# Side-chain changes in a nanobody against ribosomal protein uL23

The target was bacterial large ribosomal subunit protein uL23.

Target sequence: MSTIYDVLRRPLITEKTNYQAGKLHQYVFEVADDATRTLVKDAVEKIFNVTVLRVNLINVPAKQSRRGRSRRVVVTREGYKKAIVTLAPEDSIPLFEGV

Starting nanobody, numbered sequentially along the chain: QVQLVESGGGLVQAGGSLRLSCAASGLTDSLRIMAWFRRAPGKEREFVAAINLIFGTPYYADSVKGRFTISRDHAKNTVSLQMNSLRPEDTAVYYCAALTKMIELDEVRPETMDYWGQGTRVTVSA

This is the structural model for those sequences.
Amino acid sequence: MSTIYDVLRRPLITEKTNYQAGKLHQYVFEVADDATRTLVKDAVEKIFNVTVLRVNLINVPAKQSRRGRSRRVVVTREGYKKAIVTLAPEDSIPLFEGV
Amino acid sequence: QVQLVESGGGLVQAGGSLRLSCAASGLTDSLRIMAWFRRAPGKEREFVAAINLIFGTPYYADSVKGRFTISRDHAKNTVSLQMNSLRPEDTAVYYCAALTKMIELDEVRPETMDYWGQGTRVTVSA
Repeated sequence: MSTIYDVLRRPLITEKTNYQAGKLHQYVFEVADDATRTLVKDAVEKIFNVTVLRVNLINVPAKQSRRGRSRRVVVTREGYKKAIVTLAPEDSIPLFEGV
Repeated sequence: QVQLVESGGGLVQAGGSLRLSCAASGLTDSLRIMAWFRRAPGKEREFVAAINLIFGTPYYADSVKGRFTISRDHAKNTVSLQMNSLRPEDTAVYYCAALTKMIELDEVRPETMDYWGQGTRVTVSA
């Protein structure tokens, strides 16, 4: 069972999420599989000292590749849960990758 | 209250390696960043490396980049500095420091830190 100190696994940093942070005050994290909206909100507010307006949770399905002759499905990327966290306009979260 | 204890300092030949450790104890759940600074004789304290305790992201001074590696151990309250390819100019007292506020790692300065260790001496002989 995750706590506020281990529910956030890592920030997800892409061109899209950089746009979300810069323009939409939205920050995207990979989170624990048992994360709830309340747990993520509490974690982000406590860890980063910000006000969270909304949390959206998304289950990203495992990525699969084409089968070989056996028609077997091979998982090429594990599924995960992500959270899109919307902050108050005056708040920001430092994204340390890329400085 | 947080207490920081450095270890691993010593004397080493140029080109050698040392691993420093910093153990934090006390109310450590509030820590966000840990960093290493150093003070050479007659110089001011200078930044060496920092690590984000939440995600494990490191940041290095240019003078040590590629030679030093900061890492967080199994216990989240212990940070290590692996120092390779040591040079005589790396001779200094190395200090562990910790900060309870999340900031960008390139803004880490001696005056931003909340807690300091007592230091461990590293001497690199020619």

All structures and binding effects described here were computed rather than measured, and may be mistaken.

## CDR1 and the target helix

The first variant carried Arg32Lys in CDR1, and its predicted affinity fell. Arg32 had rested against target Ile47 and hydrogen-bonded to the backbone of the helical residues Lys46 and Ile47. With lysine, the nanobody could not be placed reliably on the target. Since both side chains are positive, arginine's reach or its broad hydrogen-bonding group probably mattered beyond charge alone.

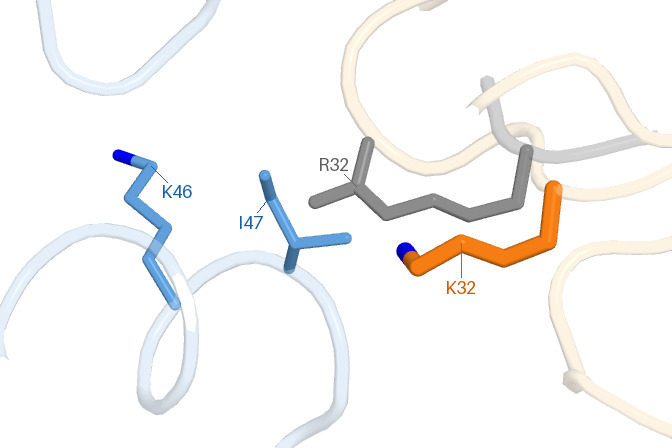
Arg32Lys beside target Lys46 and Ile47, with the old side chain in gray, the new one in orange and target residues in blue. These views use one predicted model apiece and draw its polar contacts as dashes; a bond that most other predictions lack is treated as absent in the text.

## CDR2 and the target's strands and helix

Phe55Ile, in CDR2, brought a predicted loss against the starting design. Phe55 had gathered several parts of the target around it: Leu8 in a loop, Arg9, Arg10, Pro11 and Phe29 in strands, and Phe48 in the helix. The variant had no well-defined binding position. Isoleucine is also hydrophobic, but its shorter, branched side chain may have covered this patch less well than a flat ring.

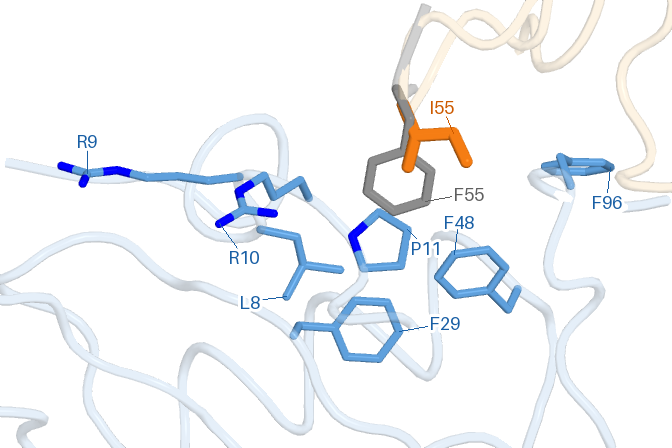
Phe55Ile, overlaid on the earlier pose, among target residues including Leu8, Pro11, Phe29 and Phe48.

The CDR2 pair Asn52Trp/Phe55Tyr was expected to hurt. Asn52 had made no lasting contact with the target, and the modelled complex was too uncertain to show what either new residue touched. Tyrosine preserved the ring at position 55 but added a hydroxyl that could be costly to bury, while tryptophan added considerable bulk nearby. Either could have been responsible.

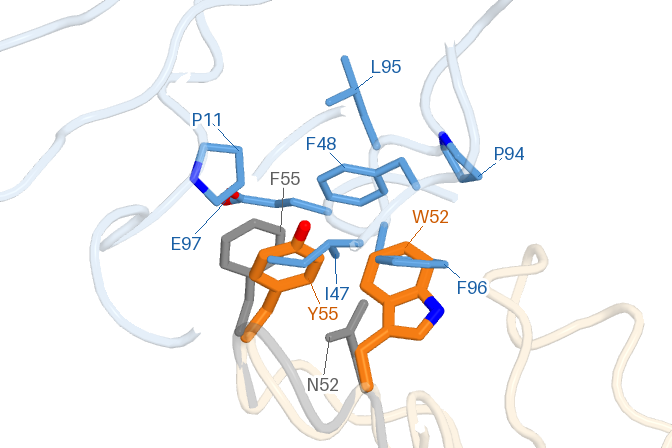
Asn52Trp/Phe55Tyr, superimposed on the earlier pose, near target Pro11, Ile47, Phe48 and Pro94 to Glu97.

With Phe55Gln/Tyr59Gln, also in CDR2, predicted affinity fell and no dependable arrangement of the two proteins emerged. Tyr59 had lacked a consistent target contact, so exchanging the well-packed Phe55 ring for a polar amide seemed the likelier cause, although the two changes were not separated.

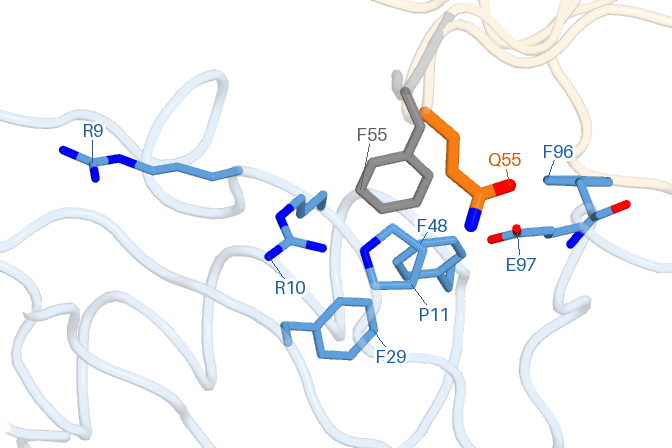
Phe55Gln, laid over the earlier pose, with target residues including Arg9, Arg10, Pro11, Phe29 and Phe48.

Phe55Met/Glu104Tyr, which altered both CDR2 and CDR3, gave a predicted loss. Glu104 had lain against target Pro94, but neither replacement could be located with confidence. Methionine is nonpolar and flexible, and may have been a poor substitute for a rigid aromatic surface. The tyrosine's own effect could not be read from this pair.

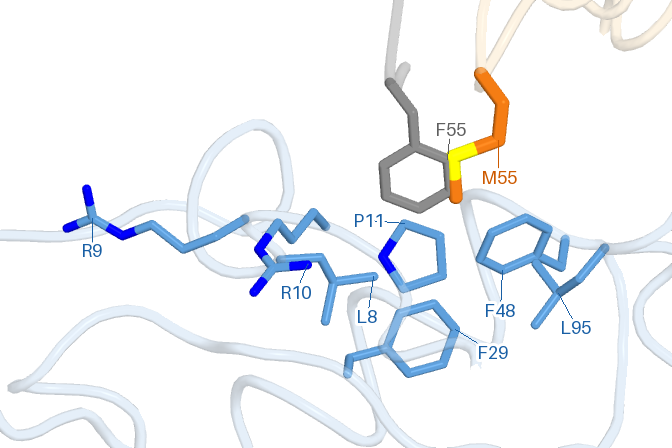
Phe55Met with target Leu8 to Pro11, Phe29, Phe48 and Leu95.

Predicted affinity also fell with Ile54Thr/Thr57Glu in CDR2. Ile54 had packed against target Ile47, whereas Thr57 had no regular partner. The variant's binding geometry was unresolved. Threonine may have offered Ile47 too little nonpolar surface, or glutamate may have brought a charge where it was poorly accommodated.

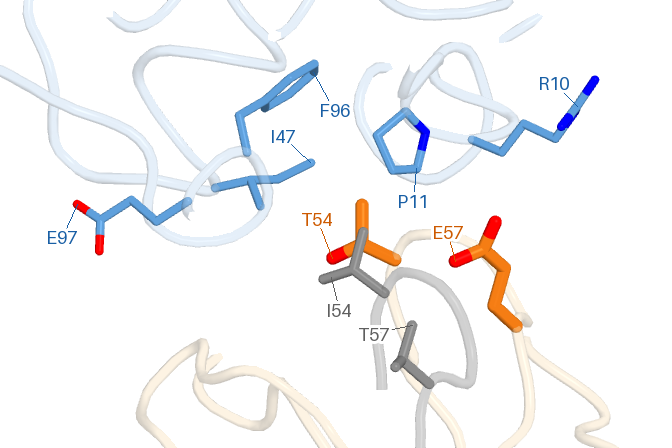
Ile54Thr/Thr57Glu near target Arg10, Pro11, Ile47, Phe96 and Glu97.

## CDR3 and the target's C-terminal loop

On its own, Glu104Leu was expected to hurt relative to the starting design, which was still the best design so far. Leucine might seem a natural partner for the nonpolar ring of target Pro94, which Glu104 had touched, yet no reliable complex was obtained. Simply making this position hydrophobic was apparently insufficient.

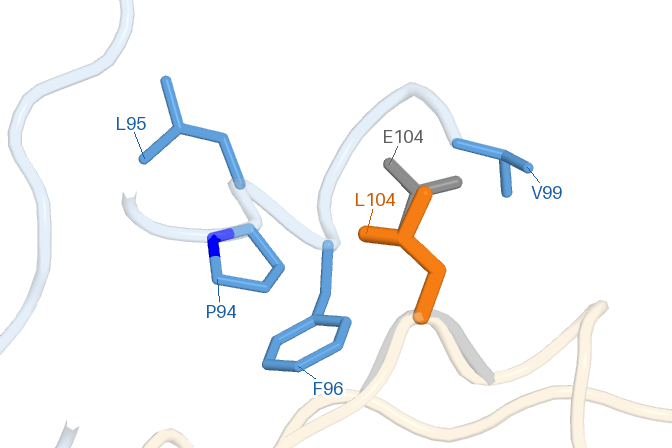
Glu104Leu, overlaid on the earlier pose, beside target Pro94, Leu95, Phe96 and Val99.

At the neighbouring position, Ile103Trp produced a predicted loss. Ile103 had only grazed target Pro94, and the variant's placement was uncertain, so the contacts did not explain the result. The large indole may have disturbed the shape of CDR3.

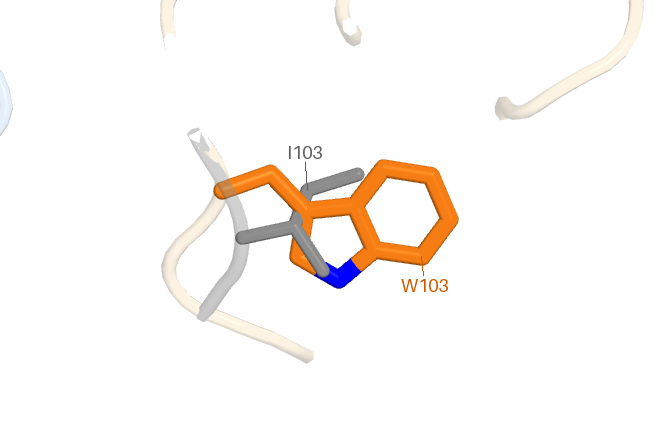
Ile103Trp, with no target residue near enough to be drawn.

## The three binding loops across the site

Asp29Trp/Arg32Ile changed two CDR1 residues, and predicted affinity fell. The nanobody's Asp29 had leaned on target Tyr5, while Arg32 had engaged the helix. No trustworthy contacts could be assigned afterwards. An isoleucine side chain cannot form arginine's hydrogen bonds, which offered a plausible explanation, though the tryptophan may have contributed.

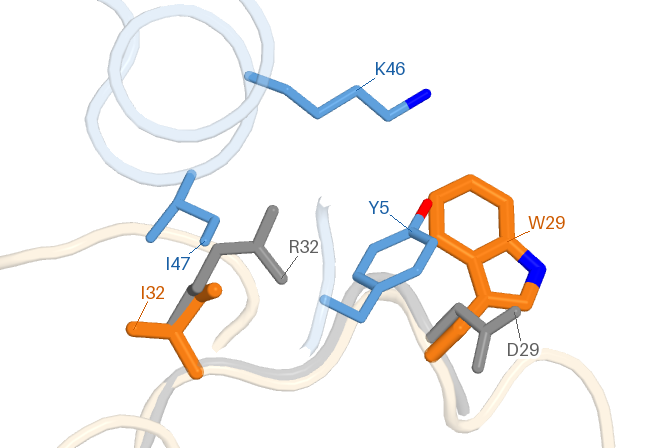
Asp29Trp/Arg32Ile, superimposed on the earlier pose, with target Tyr5, Lys46 and Ile47.

A predicted loss followed Arg32Tyr/Ile103Met, spanning CDR1 and CDR3, and the binding mode was left unclear. Ile103 had little target contact to lose, whereas Arg32 had its bonds to the helix backbone. Lysine, isoleucine and tyrosine at position 32 had now all appeared in poorer variants, suggesting a preference for arginine, although only lysine had been tried alone.

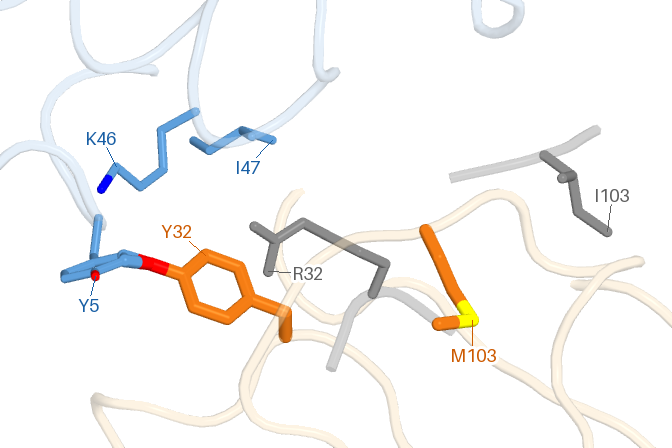
Arg32Tyr/Ile103Met with target Tyr5, Lys46 and Ile47.

The single CDR2 change Phe55Leu was expected to hurt. The original packing around target Pro11, Phe29 and Phe48 gave way to a complex that could not be modelled with confidence. Together with the isoleucine result, this implied that the patch favored the size and flatness of phenylalanine over an aliphatic side chain, wherever it branched.

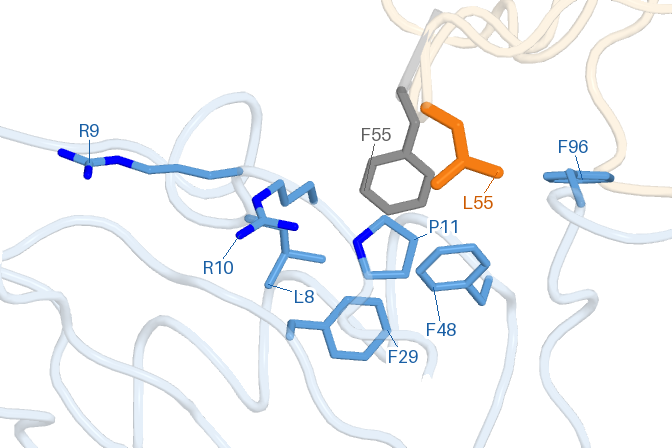
Phe55Leu, laid over the earlier pose, among target Leu8 to Pro11, Phe29, Phe48 and Phe96.

Thr112Asn, further along CDR3, left predicted affinity essentially unchanged. Neither residue made a persistent contact with the target, consistent with a mild polar exchange outside the interface. The change was not kept, and the starting sequence remained the best design so far.

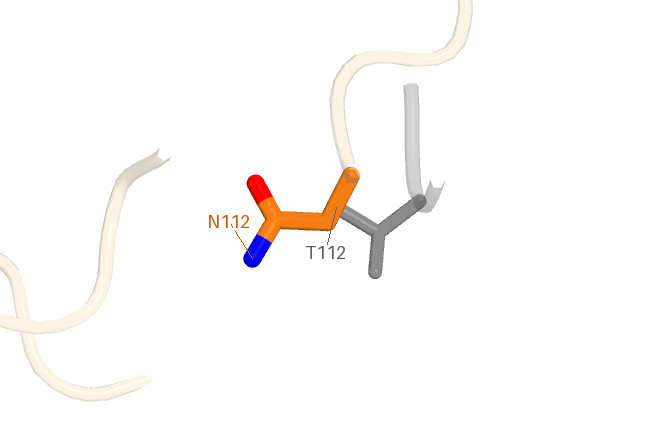
Thr112Asn, with no target residue within drawing distance.

## CDR2, CDR3 and the target's terminal segments

With Ile54Tyr/Glu104Tyr, in CDR2 and CDR3, predicted affinity rose. Ile54 had touched only target Ile47. Tyr54 kept that contact and reached the target's N-terminal loop, packing against Tyr5 and Leu8 and hydrogen-bonding to the backbone of Ile4 and Leu8. At the target's C-terminal loop, Tyr104 retained the Pro94 contact, added packing against Leu95 and formed a hydrogen bond to the Phe96 backbone.

Tyrosine combines a broad ring with a hydroxyl, which plausibly suited loops offering both nonpolar side chains and accessible backbone. Neither change could be credited alone, but the result suggested that methionine had been the liability in Phe55Met/Glu104Tyr. Both tyrosines were carried forward.

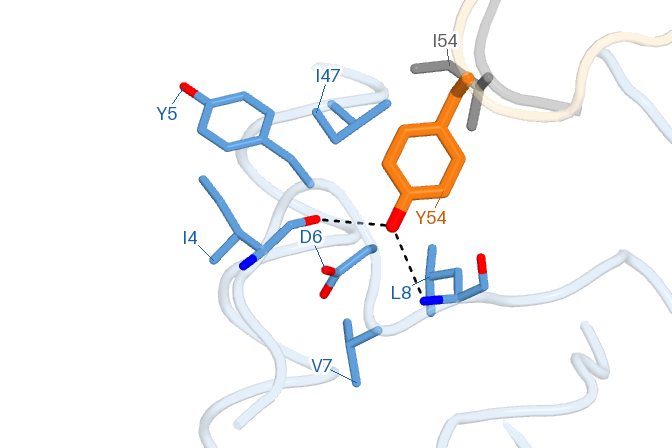
Ile54Tyr beside target Ile4 to Leu8 and Ile47.

Added to this design, Thr57Ile/Asp106Tyr gave a predicted gain. In CDR2, Ile57 settled against target Pro11, where threonine had made no stable contact, extending the nonpolar coverage of a residue already touched by the nanobody's Phe55. Position 106 in CDR3 had no steady partner before or after. The new packing was the more visible explanation, but an indirect effect of Tyr106, or of removing a negative charge, remained possible. Both changes entered the best design so far.

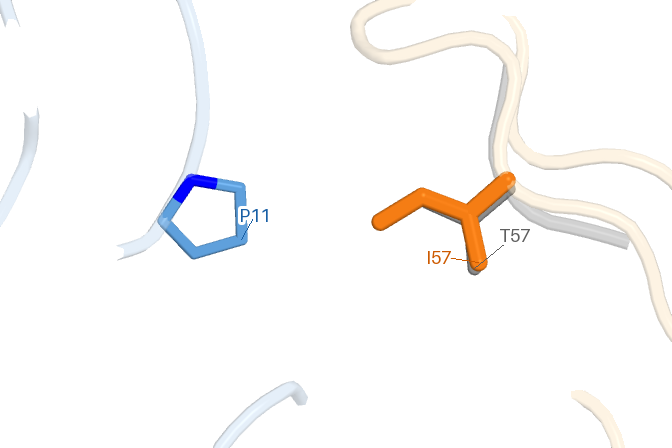
Thr57Ile next to target Pro11.

Asn52Ile, in CDR2, was expected to help further and was retained. Asparagine and isoleucine each only brushed target Leu95, so the contacts did not account for the gain. A moderately sized nonpolar residue may have supported CDR2 or suited its hydrophobic surroundings. The much larger tryptophan had appeared here in a poorer variant, but the accompanying change at Phe55 prevented a direct comparison.

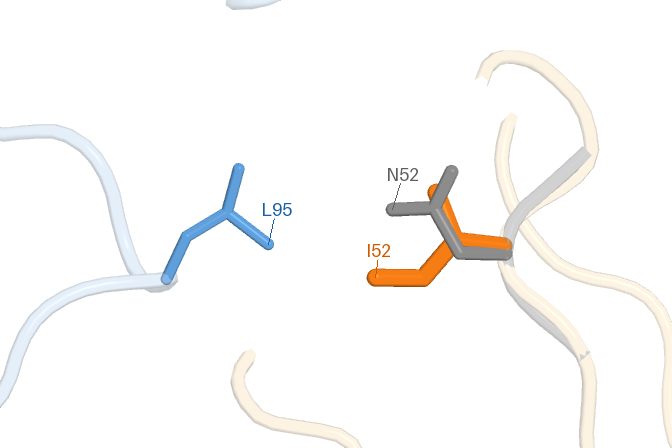
Asn52Ile near target Leu95.

Tyr54Ile/Tyr104Glu restored two starting residues, and predicted affinity fell below that of the best design so far. Tyr54 had by then been hydrogen-bonding to the target backbone at Ile4, Asp6, Val7 and Leu8. Isoleucine gave up those bonds and the packing against Tyr5 and Leu8, keeping only Ile47. Glu104 still touched target Pro94 and bonded to the backbone of Leu95 and Phe96, but no longer packed against Leu95, a contact that the nanobody's Phe55 also lost.

Elsewhere, nanobody Asp29, Ile52 and Ile57 gained contacts with target Tyr5, Phe96 and Val99, respectively, without making up the difference. The tyrosines were therefore kept. Because glutamate could also bond to the C-terminal loop, any advantage of Tyr104 more probably lay in its packing.

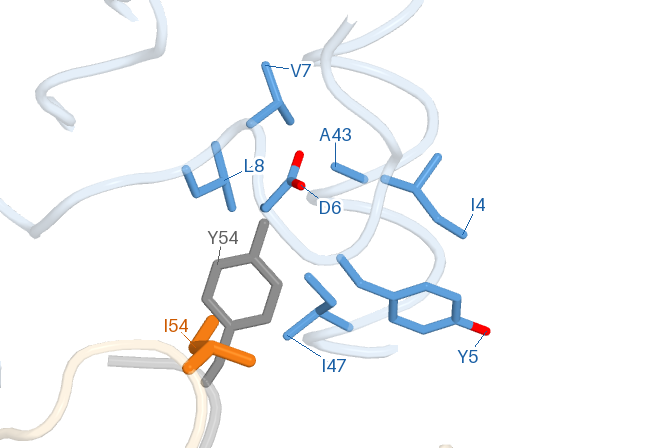
Tyr54Ile with target Ile4 to Leu8, Ala43 and Ile47.

## The surface around target Phe48

Met102Trp/Tyr104Trp, in CDR3, caused a large predicted loss. Met102 had packed against target Phe48 and Pro94. Trp102 kept both, added Ile47 and Leu95, and hydrogen-bonded to the Ile47 backbone. Trp104 spread along target Pro94 to Glu97 but lacked the hydrogen bond to Phe96. Meanwhile, the nanobody's Arg32 lost its bond to the target Lys46 backbone and its packing against Ile47.

One reading was that Trp102 crowded Arg32 away from the helix, although the two tryptophans were not tested separately. Wider contact at the changed positions had come at the expense of existing interactions, and neither change was kept.

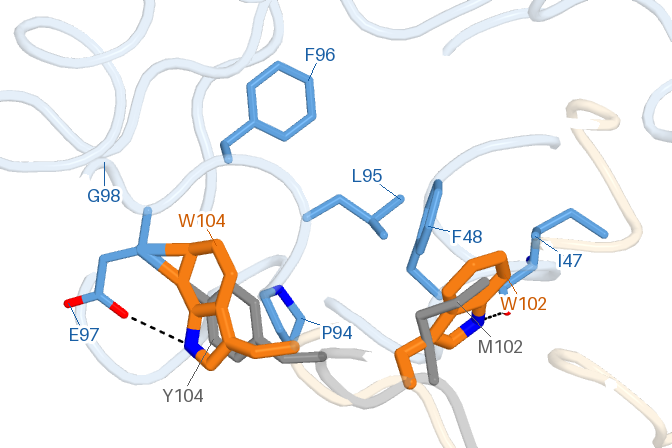
Met102Trp/Tyr104Trp with target Ile47, Phe48 and Pro94 to Gly98.

Predicted affinity fell steeply when Phe55Glu was made in CDR2 of the best design so far. Phe55 had contacted target Leu8 to Pro11, Phe29, Phe48 and Leu95, whereas the glutamate variant found no convincing position. Target Arg9 and Arg10 might appear to invite a negative charge, but the ring's other partners were nonpolar. Glutamate probably sacrificed that packing and placed a carboxylate where it would be poorly solvated.

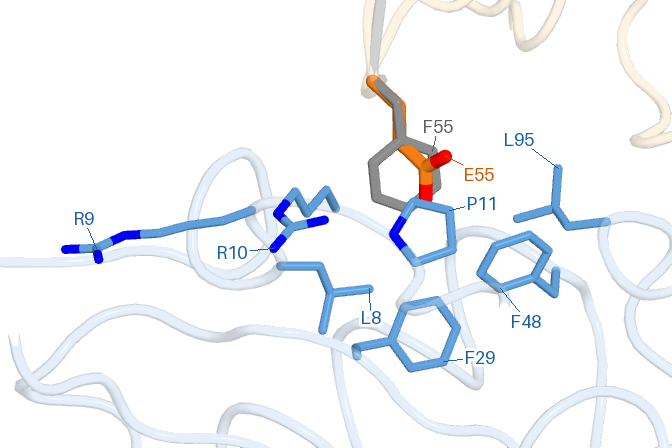
Phe55Glu, overlaid on the earlier pose, among target Leu8 to Pro11, Phe29, Phe48 and Leu95.

## The interface as a whole

The best design overall carried Asn52Ile/Ile54Tyr/Thr57Ile/Glu104Tyr/Asp106Tyr. It showed a large predicted gain over the starting nanobody, and its interface was modelled with confidence.

Final sequence: QVQLVESGGGLVQAGGSLRLSCAASGLTDSLRIMAWFRRAPGKEREFVAAIILYFGIPYYADSVKGRFTISRDHAKNTVSLQMNSLRPEDTAVYYCAALTKMIYLYEVRPETMDYWGQGTRVTVSA

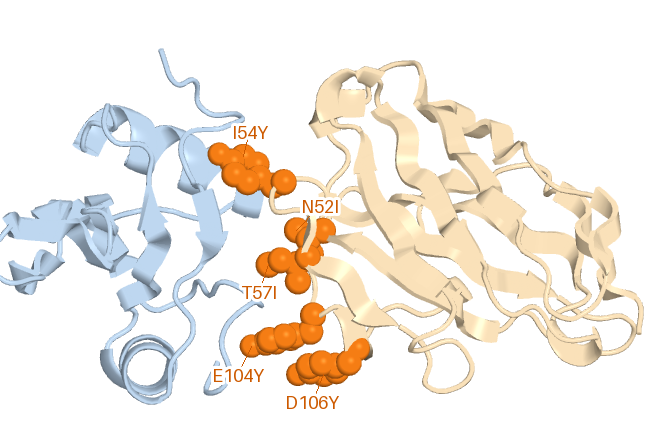
The final complex, with the target in pale blue, the nanobody in pale orange and side chains that differ from the start as orange spheres.

The predictions favored a nonpolar centre flanked by hydrogen bonds to the target's backbone. At the centre, the preferred nanobody residues were phenylalanine at 55 for the patch around target Pro11, Phe29 and Phe48, a nonpolar isoleucine at 57 against Pro11, and a flexible methionine at 102 against Phe48 and Pro94. Around them, arginine at 32 engaged the target helix, and tyrosines at 54 and 104, supported as a pair, joined packing with hydrogen bonding at the N-terminal and C-terminal loops. Isoleucine was favored at 52 despite minimal contact, while the separate value of Tyr106 remained unknown.

The predictions disfavored every tested variant that replaced Phe55 or Arg32, even conservatively. They also argued against leucine at 104, tryptophan at 103, and paired tryptophans at 102 and 104, where added bulk appeared to displace contacts that the interface already had.